# Reading the interface between a minibinder and Brucella ribonuclease 3

The starting design is a 79-residue minibinder with three helices. It lays the second and third against a mostly helical face of its target, the RNase III domain of ribonuclease 3 from Brucella abortus.

Target sequence: ASILEERTGHRFLNLKRLERALTHSSVQAPARANYERLEFLGDRVLGLTVAEMLFEAFPEASEGELSVRLNALVNAETCAAIADEIGLADLIHTGSDIKSLNDKRLLNVRADVVEALIATIYLDGG

Starting binder: GLEEKEKKYKKEFEENIKEIKKAFKEAEKKKGGRKAMTKMGIEYLAKLDEAKSEVMARYLIYAFLFIILAYILLTFSNS

The two are predicted to dock like this:
Amino acid sequence: ASILEERTGHRFLNLKRLERALTHSSVQAPARANYERLEFLGDRVLGLTVAEMLFEAFPEASEGELSVRLNALVNAETCAAIADEIGLADLIHTGSDIKSLNDKRLLNVRADVVEALIATIYLDGG
Amino acid sequence: GLEEKEKKYKKEFEENIKEIKKAFKEAEKKKGGRKAMTKMGIEYLAKLDEAKSEVMARYLIYAFLFIILAYILLTFSNS
């Protein structure tokens, strides 16, 4: 928690929620104790934020053109790059068999945690 | 070649991240700091439209997402 607070400048108000945001489903725990529900919410927060900025930046663009830009900006590859830059990989709680996951699954885990983290920030501000 | 372009744009990305972090710190101190981050985000979207290579575009996208993260922090964080 203190490492993330230093890197983001955000004080996390619900530490159990933060722990859930950092917990992969490979950990043996109740389903609601991992990041999946938070990832669902964070995906929408991120998408809305980017969509709003695209709407303002490109007033002449069609809906289809805005959608193409949104998908290029918000995807697993770009979110995983953010996770790597802020050092999230070392903070993610995973089960004992995580090494059996292929590189694409591991990339998706890092991306999902970024979205889950965004949800925790959103809910703290809430 | 591609390795030269990759090295060039990665260095520019690292400098851009430093500038984004500086702008974020200044935005935390001022009324209207959210507006400044929005303006920076729109500028990066314009740079993306003018990007001439896939490598350049990729690093601009990464920088843009850091601007988005900073914006979310300004909007929803009270710490």
């Amino acid at each position: 928690a203190s490492i993330l607070e230093e890197r983001t400048g955000h004080r996390f108000l619900n530490l159990k929620r933060l722990e859930r945001a950092l917990t992969h489903s490979s950990v043996q725990a109740p389903a609601r104790a991992n990041y999946e529900r938070l990832e669902f919410l964070g995906d929408r927060v991120l998408g809305l934020t980017v969509a709003e900025m695209l709407f303002e930046a490109f007033p002449e663009a069609s809906e289809g053109e805005l959608s193409v830009r949104l998908n290029a900006l918000v995807n697993a590859e770009t979110c995983a790059a953010i996770a790597d830059e802020i050092g999230l990989a070392d903070l993610i709680h995973t089960g004992s068999d995580i090494k059996s996951l292929n590189d694409k699954r591991l990339l998706n885990v890092r991306a999902d945690v970024v979205e889950a983290l965004i949800a925790t920030i959103y809910l703290d501000g809430g | 070649g591609l390795e030269e372009k990759e090295k060039k744009y990665k260095k520019e990305f690292e400098e851009n991240i430093k500038e984004i972090k500086k702008a974020f710190k200044e935005a935390e101190k001022k009324k209207g700091g959210r507006k400044a981050m929005t303006k920076m985000g729109i500028e990066y979207l314009a740079k993306l439209d003018e990007a001439k290579s896939e490598v350049m575009a990729r690093y601009l996208i990464y920088a843009f997402l850091f601007i988005i993260l900073a914006y979310i922090l300004l909007t929803f964080s009270n710490s």

Every structure and binding effect described here is computed, and none is measured.

Helix 3 supplies most of the contact, running from Ile61 to Phe76 across a hydrophobic surface that includes target Val50, Met53, Leu73, Ile82 and Ile121. Helix 2 sets Leu45 against target Met53, Leu54 and Phe58, and pairs Asp49 with target Arg69.

Each trial mutates the best design so far, called the reference, and its mutations are kept only if the variant ranks higher. Residues belong to the binder unless marked as the target's.

## Helix 2 and its surroundings

Trial 1 is Ile17Arg/Ile42Lys. Ile17 grazes target Glu85, and Ile42 rests on target Glu56 and Ala57. The prediction is essentially no change from the reference. Arg17 forms a salt bridge with target Glu85, while Lys42 keeps only target Ala57. The new pair may be offset by Glu14 coming close to that same acid.

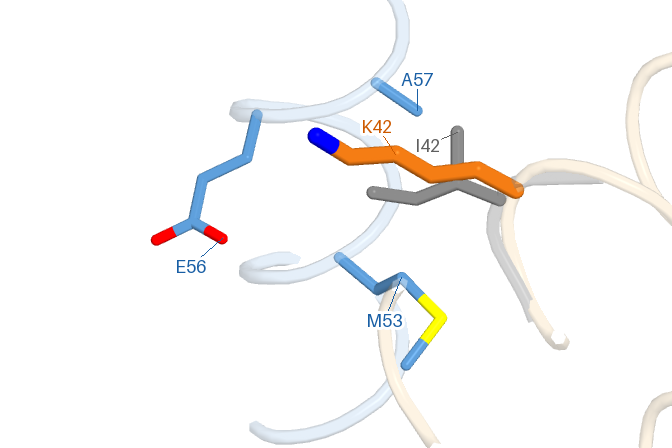
Ile42Lys beside target Met53, Glu56 and Ala57, with the old side chain in gray, the new one in orange and target residues in blue. Throughout, dashed lines are the polar contacts of just the one model drawn; the text follows the consensus of the predictions, so the two can differ.

Trial 2 is Ile42Met/Arg58Asn/Ser79Asp. Ile42 lies on target Glu56 and Ala57, Arg58 has no stable partner, and Ser79 brushes target Gly9. The variant shows a predicted loss in affinity and is dropped. Met42 keeps the same partners and the other two gain none, so their contacts do not explain the loss.

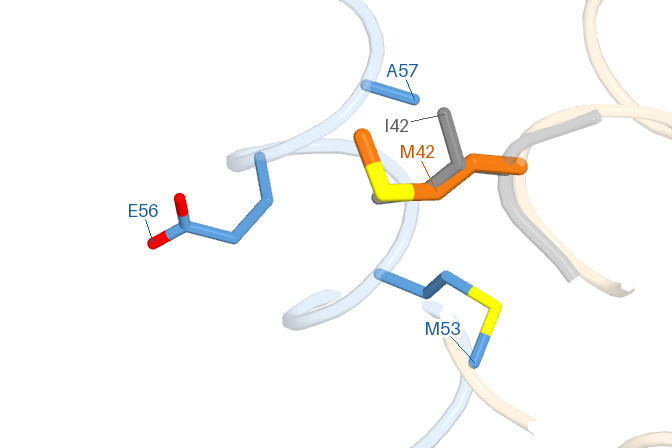
Ile42Met next to target Met53, Glu56 and Ala57.

Trial 3 is Thr38Ala/Leu45Phe/Phe64Met. Thr38 just reaches target Met53 and Glu56, Leu45 covers target Met53, Leu54 and Phe58, and Phe64 covers target Val50, Met53 and Leu73. Modelled engagement of the target wanes sharply. Phe45 trades target Met53 for target Leu73, which is also all that Met64 retains. Uncovering the patch around target Met53 is a likely cause, though no single mutation can be blamed.

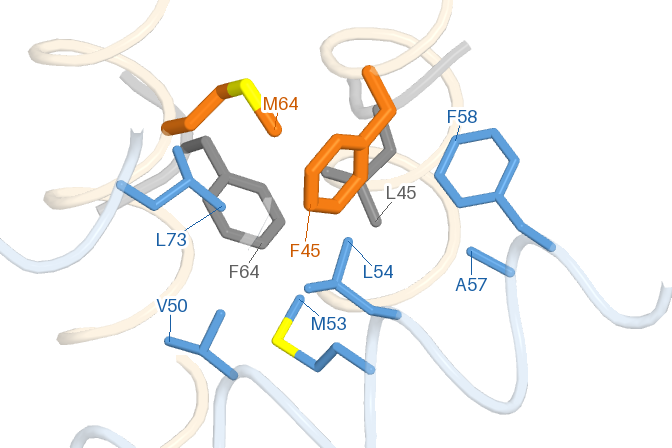
Leu45Phe/Phe64Met among target Val50, Met53, Leu54, Phe58 and Leu73.

Trial 4 is Asp49Glu, lengthening the acid that touches target Phe58 and pairs with target Arg69. The computed result is about level with the reference. Glu49 keeps both interactions, suggesting that aspartate already reaches far enough.

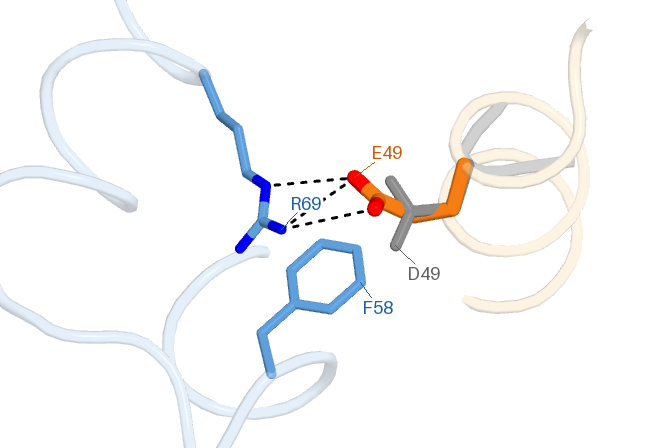
Asp49Glu with target Phe58 and Arg69.

Trial 5 is Thr38Lys, replacing a short side chain that only skims target Met53 and Glu56. The variant shows a predicted gain in affinity and becomes the reference. Lys38 forms salt bridges with target Glu52 and Glu56 and lies against target Met53. This mutation stands alone, so the credit is its own. Lysine probably fits because its hydrocarbon stem can cover the methionine while its charged tip reaches the acids.

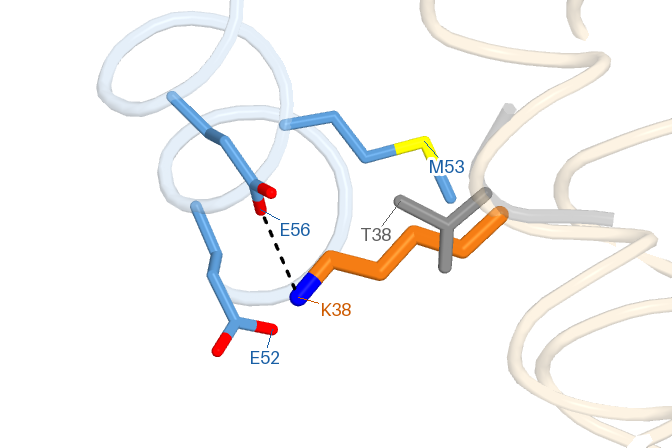
Thr38Lys with target Glu52, Met53 and Glu56.

## The C-terminal tail and the periphery

Trial 6 is Ile42His/Phe76Trp/Asn78Gln. In this reference Ile42 touches target Ala57, and Asn78 touches target Leu13. Phe76 sits on target Ile121 and Tyr122, with a backbone hydrogen bond to target Gly125. Predicted engagement persists about unchanged. His42 hydrogen-bonds to target Glu56, Trp76 preserves the old ring's contacts, and Gln78 bonds to target His10, Arg11 and Asp124. Such bonds may earn little because they replace bonds to water.

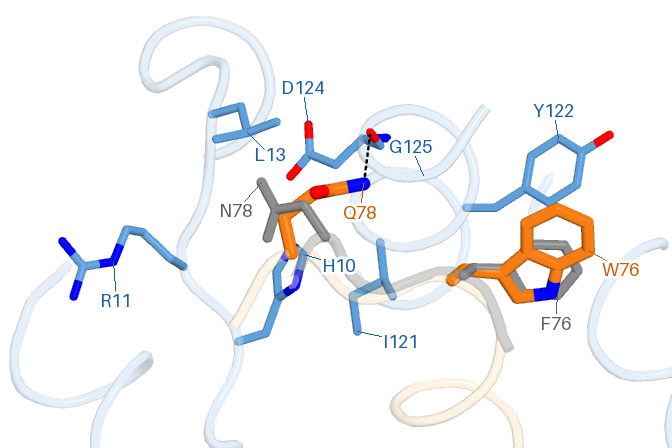
Phe76Trp/Asn78Gln near target His10, Arg11, Ile121, Tyr122 and Asp124.

Trial 7 is Ile61Tyr/Phe76Ala/Asn78Phe. Ile61 meets target Leu73 and Thr78, Phe76 covers target Ile121 and Tyr122, and Asn78 touches target Leu13. The prediction is a large regression from the reference. Tyr61 keeps the same partners, but Ala76 reaches only target Gly125 and Phe78 finds no lasting contact. Losing the ring at 76 is a plausible cause, although extra bulk at 61 could contribute.

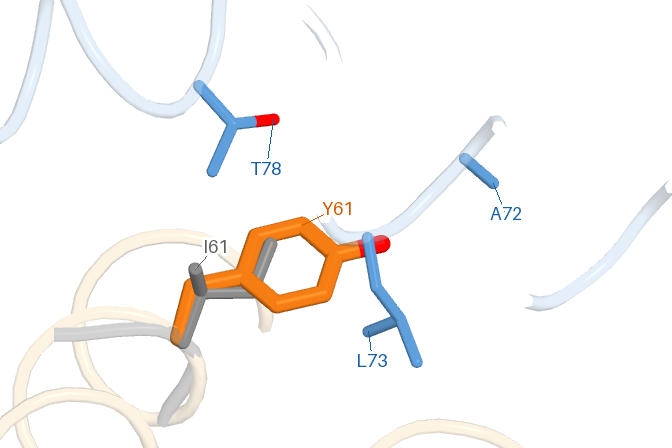
Ile61Tyr by target Ala72, Leu73 and Thr78, with the old binder superimposed on the new pose.

Trial 8 is Glu12Lys/Ala36Glu/Met56Glu, at binder positions with no consistent hold on the target. A slight gain in affinity is predicted, and all three carry forward. The new residues also stay clear of the target, so direct contacts offer no explanation.

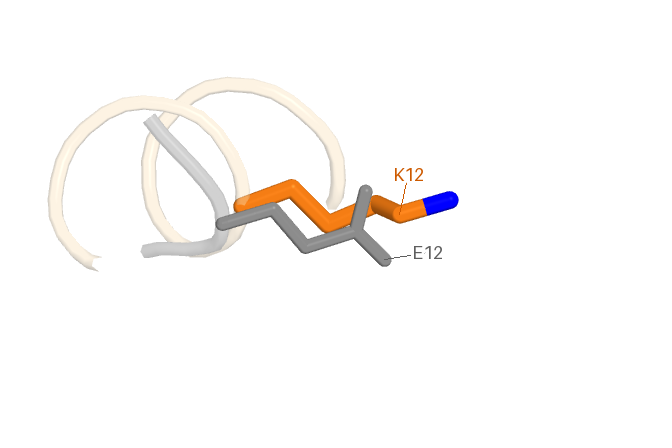
Glu12Lys, with no target residue near enough to draw.

Trial 9 is Asp49Ile/Tyr71Met/Asn78Tyr. Asp49 contacts target Phe58 and Arg69, Tyr71 lies on target Thr49 and Met53, and Asn78 touches target Leu13. Computed engagement wanes. Ile49 gives up the salt bridge and Met71 loses target Thr49, while Tyr78 adds hydrogen bonds to target His10, Arg11 and Asp124. The losses together may outweigh what the tail adds, but their shares cannot be separated.

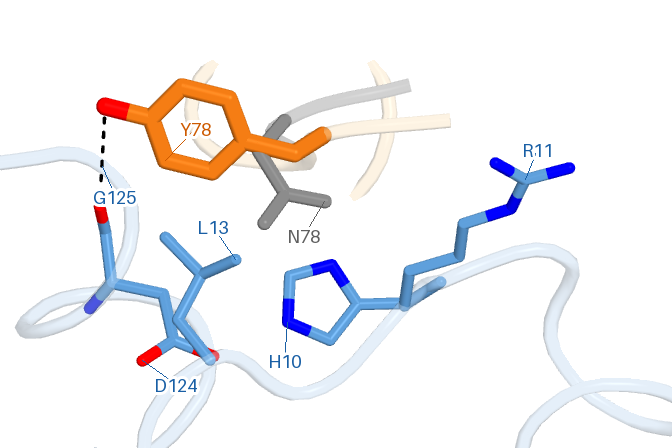
Asn78Tyr among target His10, Arg11, Leu13, Asp124 and Gly125.

Trial 10 is Ala46His, where the alanine has no regular target partner. The model shows no real change from the reference. His46 hydrogen-bonds to the backbone of target Ala57 and leans on target Phe58, perhaps gaining only enough to pay for the water it sheds.

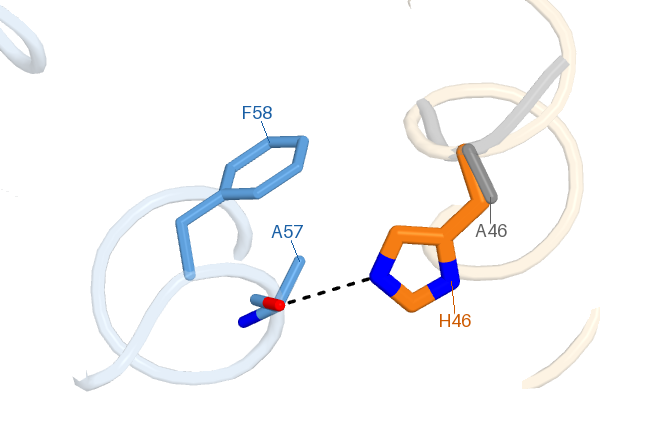
Ala46His beside target Ala57 and Phe58.

## The two ends of helix 3

Trial 11 is Glu28Lys/Tyr62Arg. Glu28 is in marginal contact with target Gly9, and Tyr62 rests on target Thr78 and Ala81. The variant brings a predicted gain in affinity and becomes the reference. Lys28 remains marginal, and Arg62 keeps only target Ala81. Elsewhere, Leu45 picks up target Leu73 and Ser77 settles against target His10. Added positive charge may suit acids such as target Glu77, but neither new residue forms a salt bridge, so this is tentative.

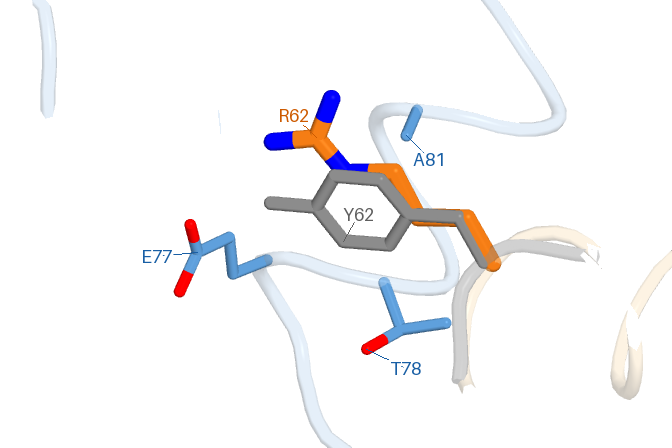
Tyr62Arg near target Glu77, Thr78 and Ala81.

Trial 12 is Ile61Thr/Leu73Val/Ser79Asn. Ile61 contacts target Leu73 and Thr78, the binder's own Leu73 contacts target Thr8, His10 and Ile121, and Ser79 brushes target Gly9. Predicted engagement intensifies slightly, and the set is kept. Thr61 holds the same partners, Val73 releases target Thr8, and Asn79 has no firm contact. Phe24 and Lys28 now engage target Gly9, so the smaller valine may let helix 1 settle closer.

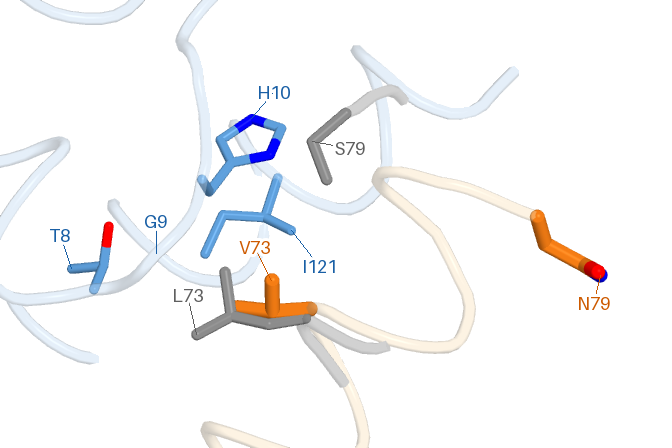
Leu73Val/Ser79Asn with target Thr8, Gly9, His10 and Ile121.

Trial 13 is Asp49Ile/Phe76Tyr/Ser77Lys. Asp49 pairs with target Arg69, Phe76 covers target Ile121 and Tyr122, and Ser77 hydrogen-bonds to target His10. The prediction is no appreciable change from the reference. Ile49 lies against target Phe58 and Arg69, Tyr76 keeps the ring contacts and makes a backbone bond to target Gly125, and Lys77 disengages. The salt bridge looks dispensable here, which cautions against blaming trial 9 on Asp49Ile alone.

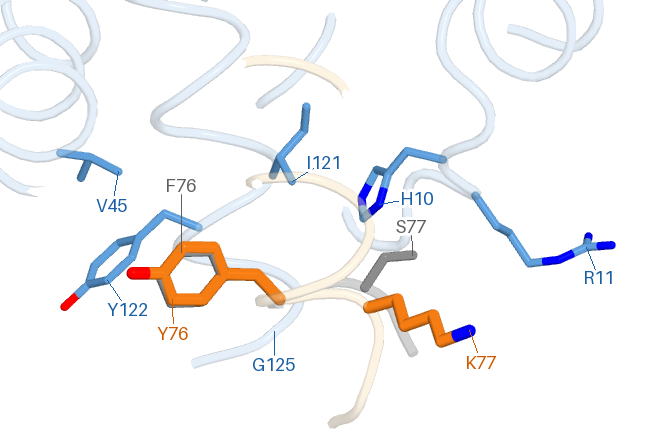
Phe76Tyr/Ser77Lys near target His10, Ile121, Tyr122 and Gly125.

## The hydrophobic center and the helix 1 flank

Trial 14 is Ile42Val/Leu45Phe/Leu65Gln. Ile42 touches target Ala57, Leu45 covers target Met53, Leu54, Ala57 and Phe58, and Leu65 sits on target Thr78 and Ile82. The variant shows a computed loss in affinity. Val42 hardly reaches the target, Phe45 adds target Leu73, and Gln65 hydrogen-bonds to target Leu73 and Thr78. Burying an amide may be costly, and the ring at 45 may displace its neighbors: as in trial 3, Asp49 comes off target Phe58.

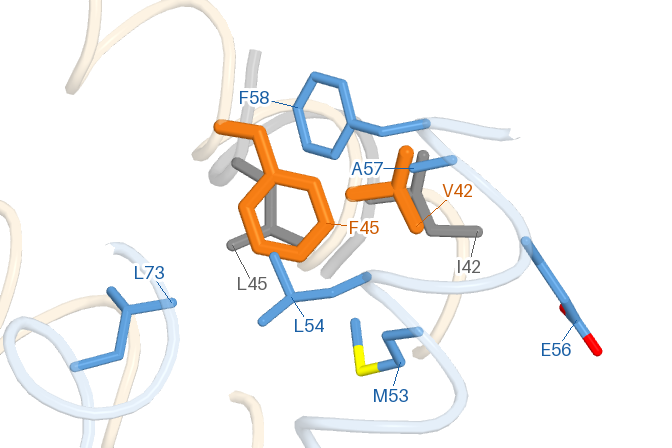
Leu45Phe/Ile42Val among target Met53, Leu54, Ala57, Phe58 and Leu73.

Trial 15 is Ile17Lys, where the isoleucine grazes target Glu85. Modelled engagement holds about steady. Lys17 makes a salt bridge to that glutamate, but Glu14 also comes near it, as in trial 1. Attraction and repulsion may roughly cancel.

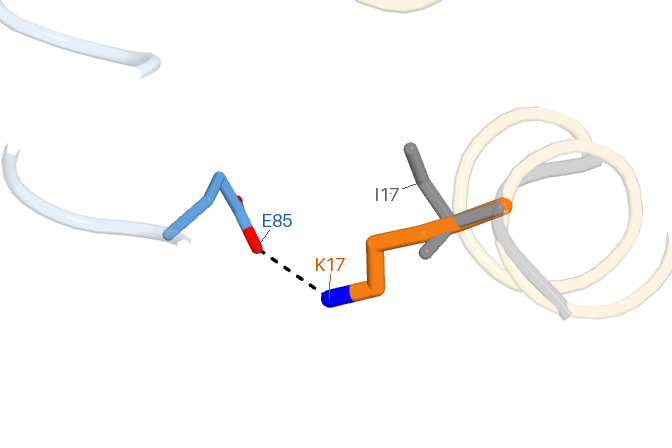
Ile17Lys with target Glu85.

Trial 16 is Lys38Tyr/Ile68Leu/Val73Arg. Lys38 bridges target Glu52 and Glu56, Ile68 sits on target Thr49, Val50 and Met53, and Val73 touches target His10 and Ile121. The computed result is a steep regression from the reference. Tyr38 replaces the salt bridges with hydrogen bonds, Leu68 loses target Thr49, and Arg73 bonds to the backbone of target Thr8 and Gly9 as helix 1 loses its hold there. Removing the charge at 38 probably matters, given trial 5, and the long arginine may crowd out helix 1.

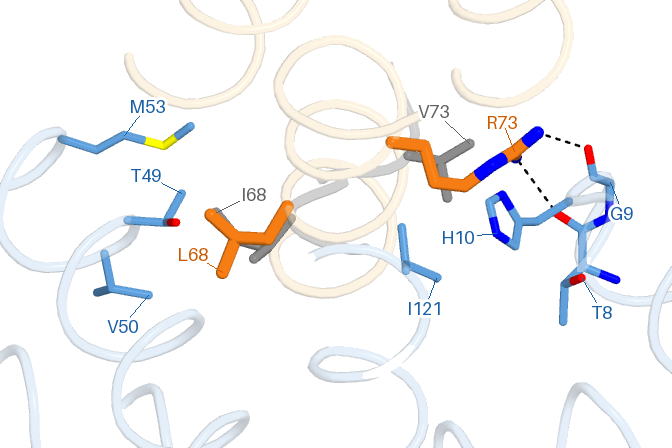
Val73Arg/Ile68Leu with target Thr8, Gly9, His10, Thr49, Val50 and Met53.

Trial 17 is Phe13Tyr/Leu45Ala/Ile68Thr. Phe13 skims target Glu85, Leu45 covers target Met53, Leu54, Ala57 and Phe58, and Ile68 meets target Thr49, Val50 and Met53. Predicted affinity is about unchanged. Tyr13 hydrogen-bonds to target Glu85, while Ala45 keeps only target Phe58 and Thr68 only target Thr49. The new bond may compensate, along with Ile42 reaching target Met53, but the contacts do not fully explain this tolerance.

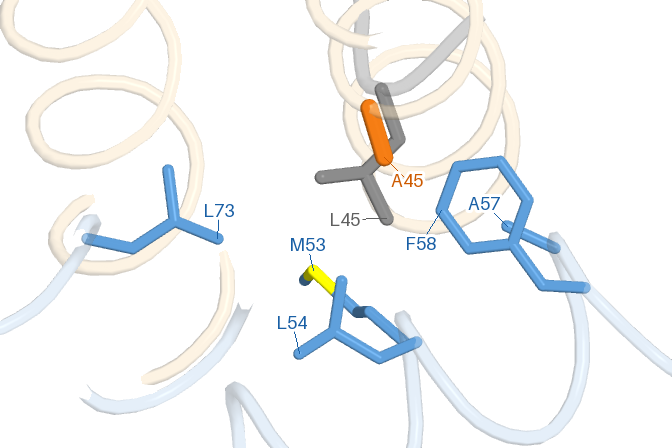
Leu45Ala facing target Met53, Leu54, Ala57, Phe58 and Leu73.

Trial 18 is Ile42Leu/Leu65Phe/Leu69Trp. Ile42 touches target Ala57, Leu65 touches target Thr78 and Ile82, and Leu69 touches target Ile86. Engagement is expected to stay much the same. All three replacements reach further, with Trp69 spanning target Thr8, Ile82, Ile118 and Ile121, among others. Meanwhile Phe64 loses target Val50, Val73 loses target Ile121, and Lys38 loses its bridge to target Glu52. The bulk seems to trade existing contacts for new ones.

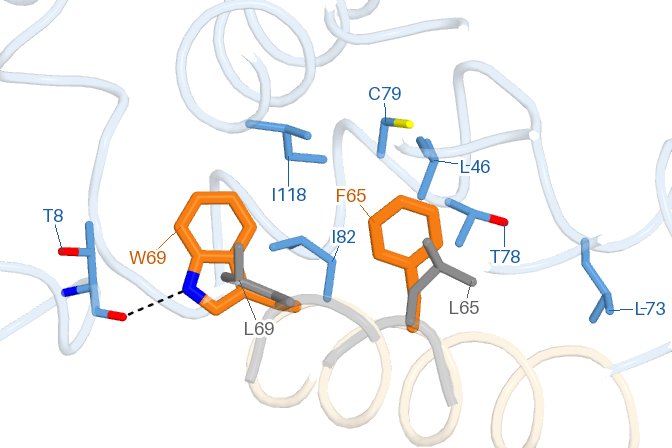
Leu69Trp/Leu65Phe among target Thr8, Leu46, Thr78, Cys79, Ile82 and Ile118.

Trial 19 is Phe13Tyr/Glu15Lys/Ile68Val. Phe13 skims target Glu85, Glu15 has no stable partner, and Ile68 meets target Thr49, Val50 and Met53. The prediction is a slight improvement on the reference, and the set is kept. Tyr13 again bonds to target Glu85, Lys15 stays free, and Val68 retains the isoleucine's partners. The hydrogen bond may pay off when the central packing is intact, though the charge reversal could also help.

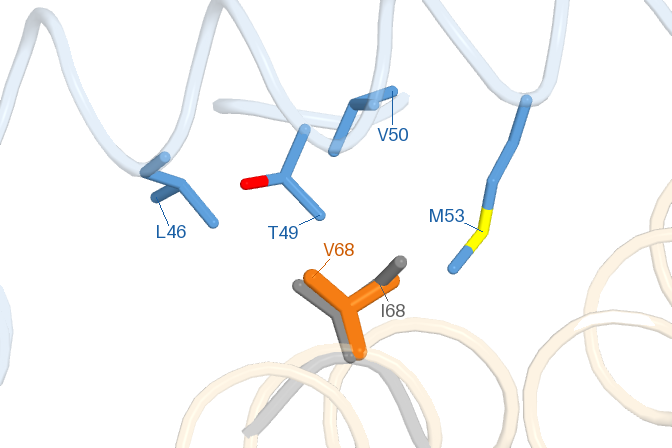
Ile68Val against target Leu46, Thr49, Val50 and Met53.

## The interface as a whole

The trial 19 design is the best overall, with predicted binding far better than at the start and a confidently modelled interface. It carries Glu12Lys/Phe13Tyr/Glu15Lys/Glu28Lys/Ala36Glu/Thr38Lys/Met56Glu/Ile61Thr/Tyr62Arg/Ile68Val/Leu73Val/Ser79Asn.

Final binder: GLEEKEKKYKKKYEKNIKEIKKAFKEAKKKKGGRKEMKKMGIEYLAKLDEAKSEVEARYLTRAFLFIVLAYIVLTFSNN

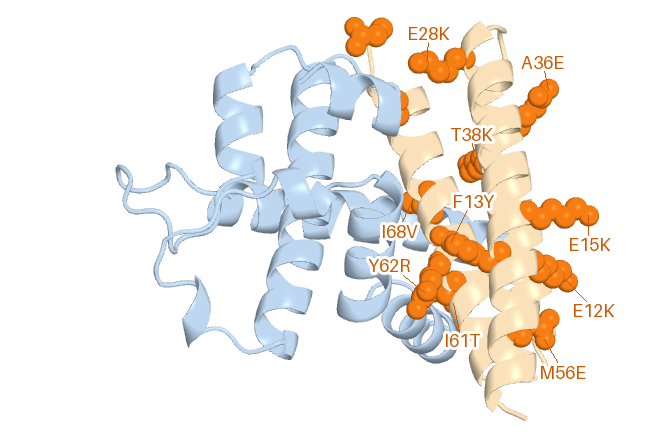
The final complex, with the target in pale blue, the binder in pale orange and side chains that differ from the start as orange spheres.

The predictions favor a hydrophobic center of moderate bulk, with Leu45, Phe64, Leu65 and valine or isoleucine at 68 covering the surface around target Val50, Met53, Leu73 and Ile82. Further along helix 3, they favor a compact side chain at 73 and an aromatic ring at 76, over target Ile121 and Tyr122.

At the edge, the best-supported preference is lysine at 38, facing target Glu52 and Glu56. Tyr13, Lys28 and Arg62 belong to favored combinations, but none is tested alone. Position 49 accepts either acid opposite target Arg69, while extra polar contacts from 17, 46 or 78 bring no evident predicted benefit.

The predictions argue against combinations that put phenylalanine at 45, remove the ring at 64 or 76, place glutamine at 65, or exchange Lys38 while putting arginine at 73. Each of those warnings comes from grouped mutations, so it applies most firmly to the group.